User: How can a binder hold a site where strand edges offer backbone hydrogen bonds amid a mix of greasy and charged side chains? The target is molybdopterin-guanine dinucleotide biosynthesis protein MobB from Halobacteria.

Target: MKVIGVAGPSDSGKTTSVAALAGRLRERGTVATVKHLTHEPDVDTEGKDTARHRAGGAAHTVGLTDEGTWFATGEGRTLADVLGEFSRTYDYAIVEGFSGSDLPKVVLGDRAVEPPIVARAANASDLDVEEVLRAVETLPKYEP

Starting 92-residue minibinder: GKLSPEEYEARLEALEKDALDQLEAVAKAAKKARKKAGLENAPPKYQVPWVLMLGGRSFIMGVPATSDDELAAYEKVVADFEKRLLALAKKQ

Here is the predicted structure of the unmutated complex.
């Protein structure tokens, strides 16, 4: 599985960029998306934070319908837990947020972010999607 | 006001079940639309989990979609769940 992050402030167009990349990558393989949610302005750095000390919490199915839609939930889960589970099933994962992670990432806006940085743009409309797609294919497979 | 841990968990569970019900409603409407259009046997074009992560919790929604219009309808359910989840989290 190839994994690419998208980092930047909440108004930089992260979600728009993720949607555009996902649409393009779905032409090539199966795509999972992961979004870091915060209700406080400065908390997308959870990837650097060890606030969750119990790795390996399992997802529990809330339901599976006859139409093939499903919902699952889990507690005590880290980004690495989720990506490790998905690495066996999906060809690509796009991670929105978790800017403190060591994932290869696209950076929107002027924020200083630690490497690896695949591309930088002021916002979603300035992002060179073709450049990002080429870079994603060169990334090593995600190791759990 | 702030919710007790028990009230928070009860409301969260209700929100999760409502999201699943809405995903199913979209899927049923999509199935009916495909039948009307003569596309009953179209294979799924997308098999996509959306994962939302908040405070060490993960919320995973998966759908099979046969078109971009179907995918967009599911994405609205995911966006609504995200909005409601964040509103509920502020009361914790």
């Amino acid at each position: 599985m190839k994994v690419i992050g998208v980092a930047g402030p909440s108004d930089s167009g992260k979600t728009t960029s993720v949607a555009a990349l996902a649409g393009r990558l779905r032409e090539r393989g199966t795509v999972a998306t992961v979004k870091h949610l915060t209700h406080e302005p400065d908390v997308d750095t959870e990837g650097k934070d060890t606030a969750r000390h119990r790795a390996g919490g399992a997802a529990h199915t809330v339901g599976l319908t006859d139409e093939g839609t499903w919902f699952a939930t889990g507690e005590g889960r880290t980004l690495a837990d989720v990506l490790g589970e998905f690495s066996r099933t999906y060809d690509y994962a796009i991670v929105e947020g978790f800017s403190g992670s060591d994932l290869p990432k696209v950076v929107l806006g002027d924020r200083a972010v630690e490497p690896p940085i695949v591309a930088r743009a002021a916002n979603a409309s300035d992002l060179d999607v073709e450049e990002v797609l080429r870079a994603v294919e060169t990334l090593p497979k995600y190791e759990p | 006001g702030k919710l007790s841990p028990e009230e928070y968990e009860a409301r969260l569970e209700a929100l999760e079940k409502d999201a699943l019900d809405q995903l199913e409603a979209v899927a049923k409407a999509a199935k009916k639309a495909r039948k009307k259009a003569g596309l009953e046997n179209a294979p799924p074009k997308y098999q996509v989990p959306w994962v939302l992560m908040l405070g060490g919790r993960s919320f995973i929604m998966g759908v099979p979609a046969t078109s971009d219009d179907e995918l967009a309808a599911y994405e609205k359910v995911v966006a609504d769940f995200e909005k409601r989840l964040l509103a509920l989290a502020k009361k914790q």

Expert: The binder pairs two strands with the target's strands and adds side chains from two helices. All structures and binding changes here are computed, and none is confirmed by measurement.

User: Does binding rise after the binder mutation L54F?

Expert: No, it is predicted to fall. In strand 1, phenylalanine keeps leucine's contact with target L37 and adds T38 and H39, but binder L20, L23 and L52 lose contacts. The ring may shift the overall fit, and L54 stays.

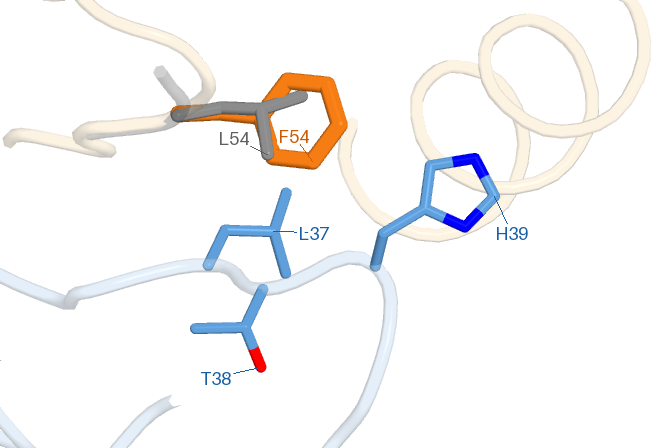
L54F by target L37, T38 and H39, with the old side chain gray, the new orange and target residues blue. Each close-up shows one of several predicted models, with close polar atoms joined by dashes; the text follows the consensus of the predictions, so the two can differ.

User: Does A27S+L54V+R57D attach better?

Expert: No, it is predicted to attach far less well. Binder S27 gains a hydrogen bond to target E67, and V54 still meets target L37. In strand 2, D57 trades a salt bridge with target E75 for one with R52. Repulsion from E75 may contribute, though no mutation is isolated.

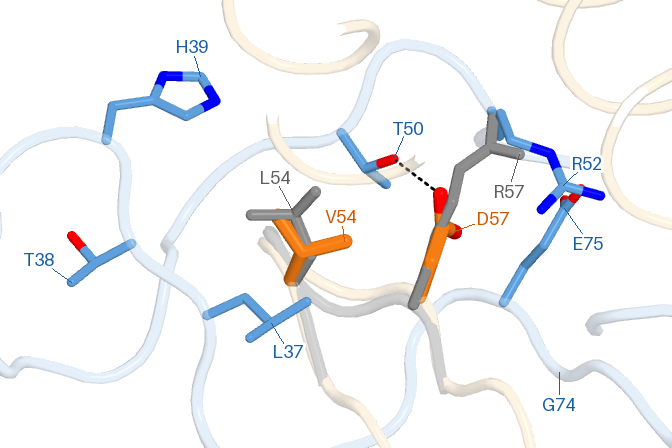
R57D+L54V near target L37, R52 and E75.

User: Is K31H+V51M+S58L tighter or looser than the best design so far?

Expert: Far looser in the prediction, with no reliable placement. Originally, binder K31 pairs with target E67, V51 nestles against target V34, V82 and F86, and S58 hydrogen-bonds to target R77. Crowding and lost polar bonds are both plausible.

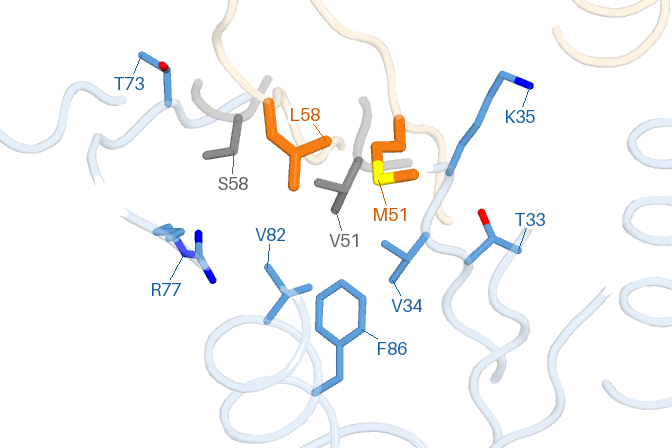
V51M+S58L near target V34, R77, V82 and F86.

User: Does binding rise after K31H+I60R+P64D?

Expert: No, predicted binding falls sharply, and the complex is uncertain. In strand 2, I60 lies against target W70, A72 and F86, and P64 against G68 and T69. Arginine probably suits that aromatic patch poorly, but the other mutations may also matter.

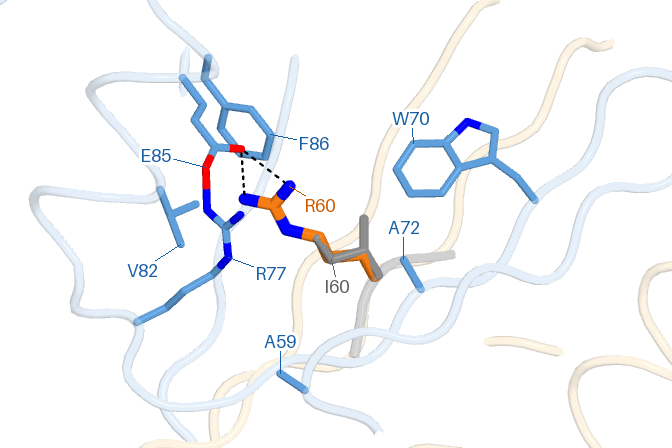
I60R near target W70, A72 and F86.

User: Does M53E attach better?

Expert: No, far less well, according to a prediction that finds no dependable pose. Strand 1's methionine sits among target V34, T78, L79, V82 and F98. Burying a carboxylate in this largely hydrophobic pocket likely costs too much, since it must shed its water.

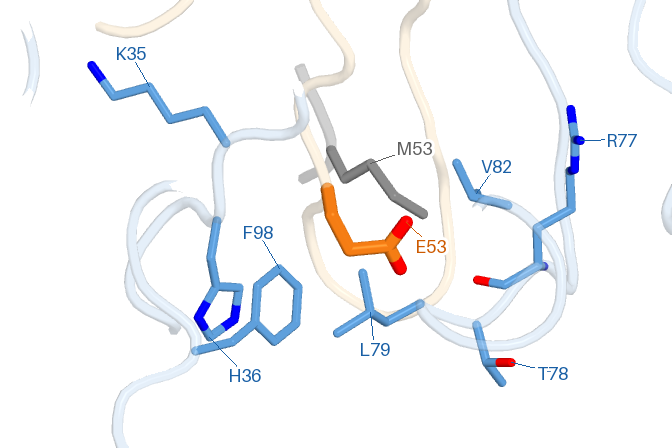
M53E near target L79, V82 and F98.

User: Is V63I tighter or looser?

Expert: Looser, as modelled. Valine in strand 2 rests on target T69, whereas isoleucine only grazes it, and binder L20 and L23 lose contacts. The extra carbon may disturb how helix 1 sits.

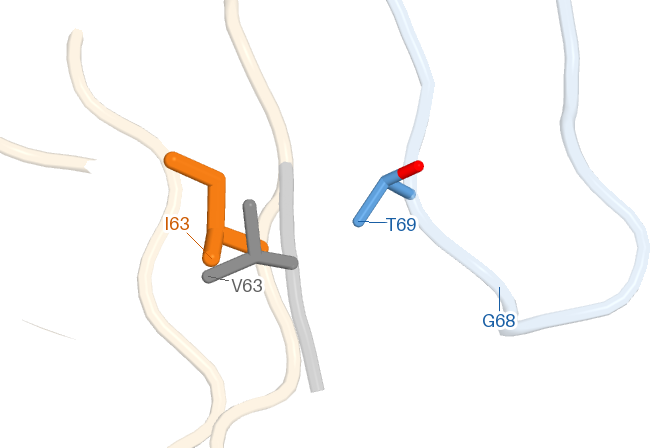
V63I beside target G68 and T69.

User: Determine whether binding rises after A27Q+K31R+L86W.

Expert: No, it is expected to fall steeply. Binder A27 and K31 contact target E67 from helix 1, and L86 contacts target L37 from helix 2. All the replacements are larger, but without a trustworthy structure, crowding remains a guess.

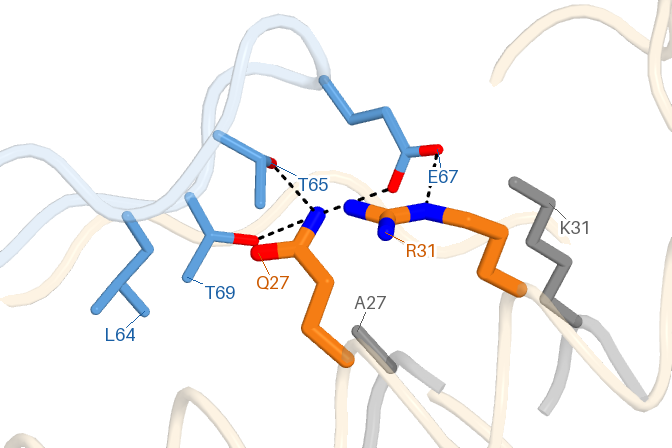
A27Q+K31R near target T65, E67 and T69.

User: Does L52F+G56R+M61A attach better?

Expert: No, computed attachment is far weaker. Binder F52 still touches target K35 and L37, loop residue R56 keeps the backbone bonds to target G76 and R77, and A61 still meets target F71. Binder L20 and P49 lose target W70, but the contacts do not readily explain so large a drop.

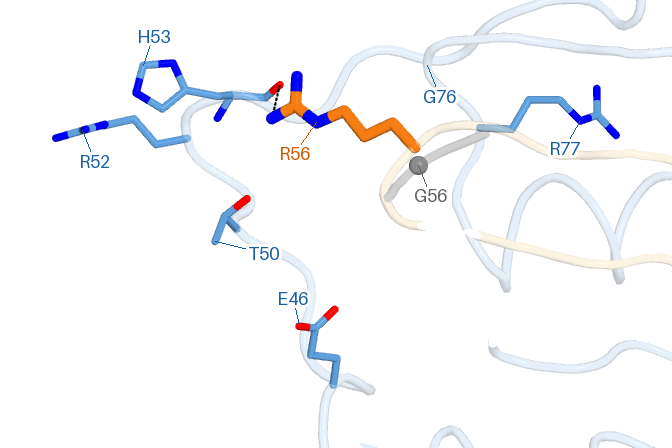
G56R near target G76 and R77.

User: Is E16M tighter or looser?

Expert: Tighter in the prediction, making it the best design so far. In helix 1, glutamate touches target F71 and hydrogen-bonds to T73. Methionine gives up that bond but touches both residues and reaches V62, suggesting that this strand face prefers a nonpolar partner. M16 is carried forward.

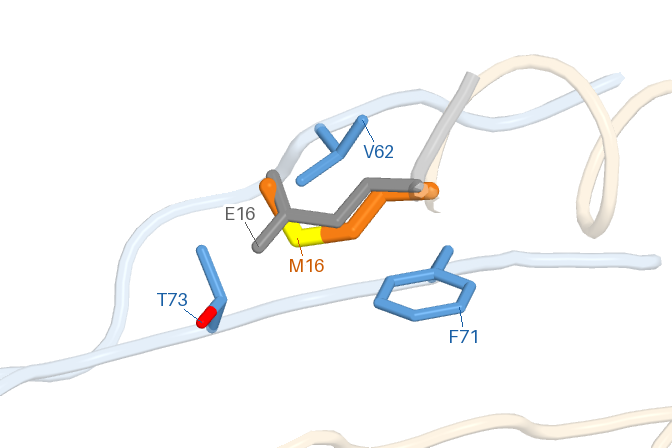
E16M beside target V62, F71 and T73.

User: Does binding rise after G56F+F59T+A89K?

Expert: No, computed binding drops greatly, with no convincing arrangement. Beforehand, binder G56 bonds to the target backbone, F59 touches target F71 and A89 touches target H39. Losing the loop's glycine flexibility or the aromatic contact could be responsible.

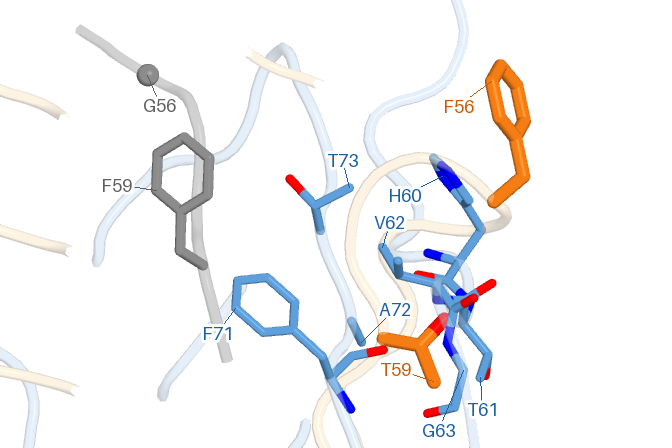
G56F+F59T, laid onto the earlier design's pose, near target V62, F71 and T73.

User: Does L20K+L52R+M53S attach better?

Expert: No, it is predicted to attach far less well, and its position is unresolved. Binder L20 covers target W70 and F71, L52 lies along target K35 and L37, and M53 fills the hydrophobic pocket. Making all three polar probably removes much of the nonpolar packing.

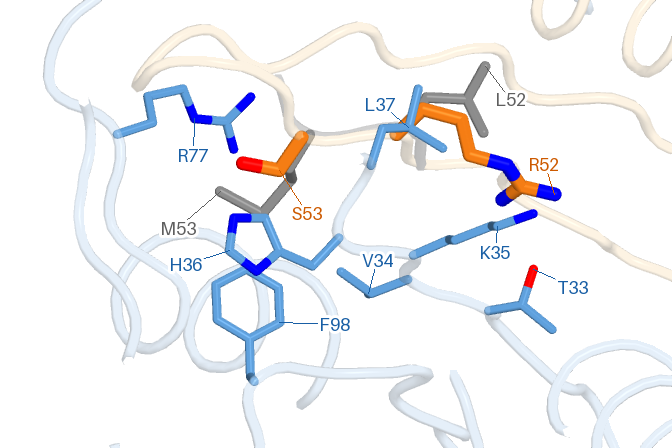
M53S+L52R near target V34, K35, L37 and F98.

User: Is M53K tighter or looser?

Expert: Far looser by computation, with no credible pose. Lysine is long and flexible like methionine, yet fails as glutamate does. The pocket around target V34, L79 and F98 appears to reject charge of either sign.

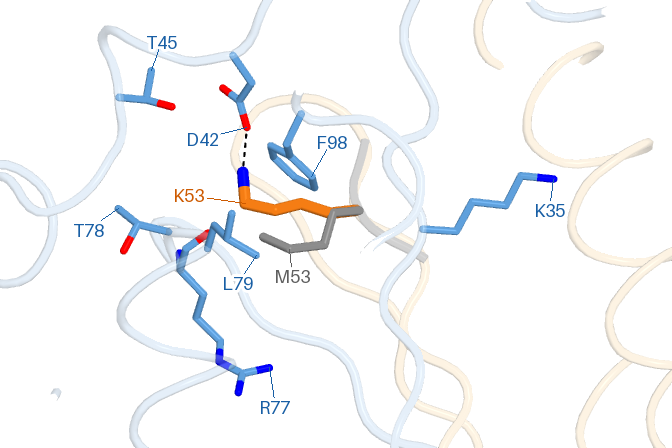
M53K near target T78, L79 and F98.

User: Does binding rise after M16K?

Expert: No, it is predicted to fall. Lysine keeps target F71 but loses V62 and T73, and binder L20 also loses contacts. Methionine outperforms both charged residues here, which points to nonpolar packing as its advantage.

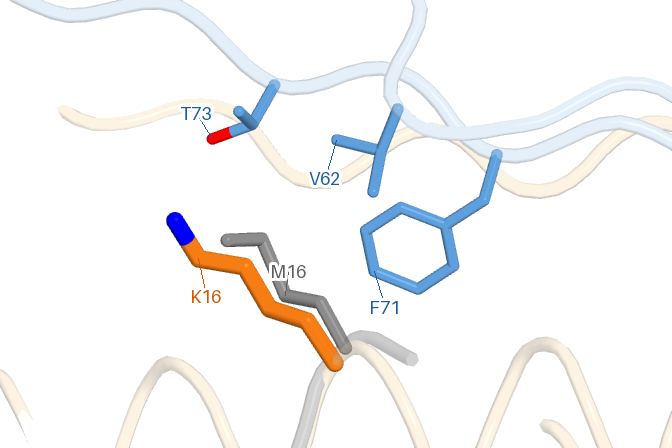
M16K beside target V62, F71 and T73.

User: Does L20M+I60V+P64K attach better?

Expert: Yes, it is predicted to attach better and becomes the best design so far. In helix 1, M20 keeps target G63, W70 and F71 while exchanging T65 for L64 and T69. Binder V60 retains target W70 and the backbone bond to A72 but loses F86, and binder K64 touches only target G68. Binder E75 also gains a salt bridge to target R26. All three mutations carry forward, and none can be credited alone.

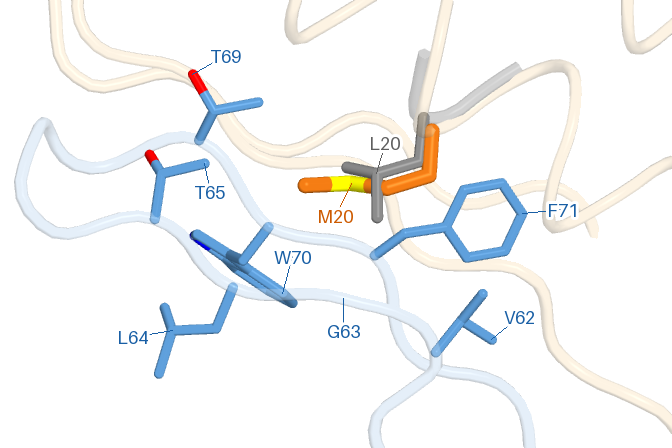
L20M near target L64, T69, W70 and F71.

User: Is Y74M+F81W+E82D tighter or looser?

Expert: Far looser, as computed, and the docking is unreliable. In helix 2, Y74 only brushes target T69, F81 meets target F71, and E82 forms a salt bridge with target K35. A shorter acid might miss that lysine, or a larger ring might not fit.

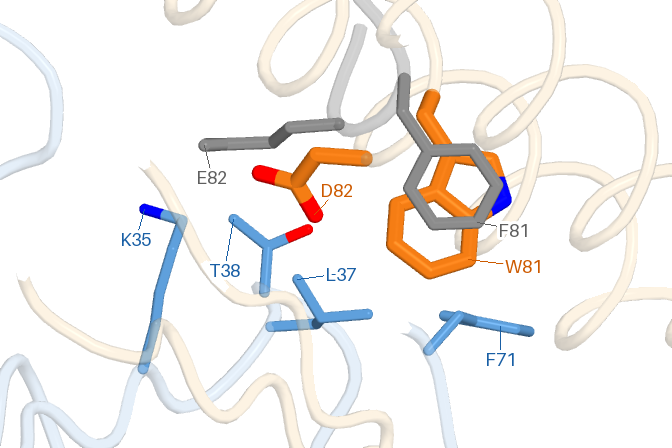
E82D+F81W near target K35, L37 and F71.

User: Determine whether binding rises after W50Y.

Expert: No, modelled binding falls. Strand 1's tryptophan makes little contact with target R26 and T33, while tyrosine hydrogen-bonds to R26 and contacts appear elsewhere. These gains leave the decline unexplained, and W50 stays.

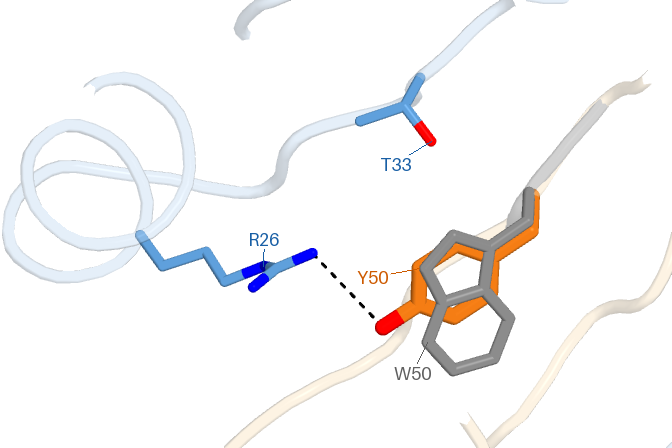
W50Y beside target R26 and T33.

User: Does M20H+L54F+E82V attach better?

Expert: No, expected attachment is far poorer, with no well-defined complex. Histidine brings polarity to the patch at target W70 and F71, valine cannot form the salt bridge to target K35, and L54F is unfavorable alone in the starting design. Each may contribute.

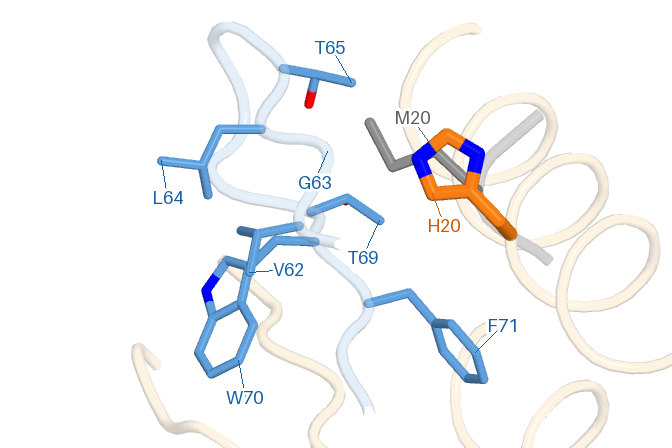
M20H near target L64, W70 and F71.

User: Is V48T tighter or looser?

Expert: Neither, as predicted affinity about matches the best design so far. In strand 1, valine's contact with target R26 gives way to a hydrogen bond with the backbone of target V31. The trade seems even, and V48 stays.

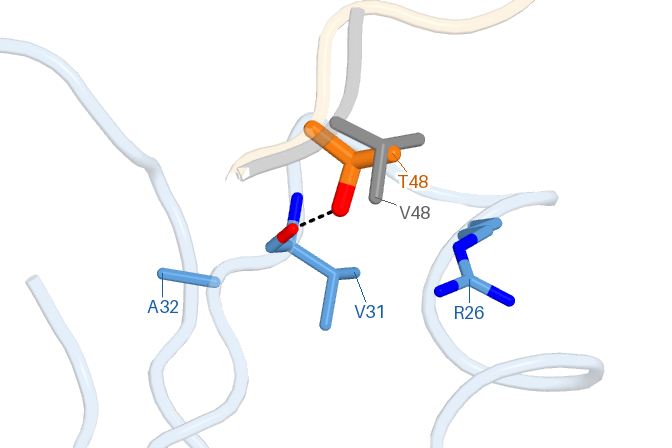
V48T beside target R26, V31 and A32.

User: Which design is best overall?

Expert: The one carrying E16M+L20M+I60V+P64K, which is predicted to bind far better than the start, with a confidently modelled interface.

Final sequence: GKLSPEEYEARLEALMKDAMDQLEAVAKAAKKARKKAGLENAPPKYQVPWVLMLGGRSFVMGVKATSDDELAAYEKVVADFEKRLLALAKKQ

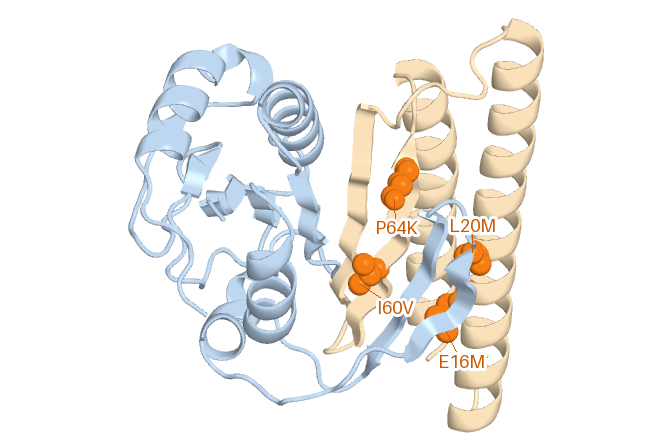
The final complex, with the target pale blue, the binder pale orange and side chains that differ from the start as orange spheres.

User: What does this target want from a binder?

Expert: The predictions favor backbone pairing through binder P49, V51, M53, G56, S58, V60 and G62, supported by nonpolar side chains of fitting size. Binder M53 belongs in the pocket at target V34, L79, V82 and F98, and M16 against target V62, F71 and T73. Binder M20 and V60 suit the surface around target W70, at least together with K64. The favored design also has salt bridges from binder K31, R57, E75 and E82 to target E67, E75, R26 and K35, respectively, though none is tested alone.

The predictions disfavor charge at binder position 16 and especially 53, the extra bulk of F54 or I63, and tyrosine at 50. Combined mutations also caution, less directly, against polar residues at 20 and 60. Added contacts alone do not ensure better predicted binding.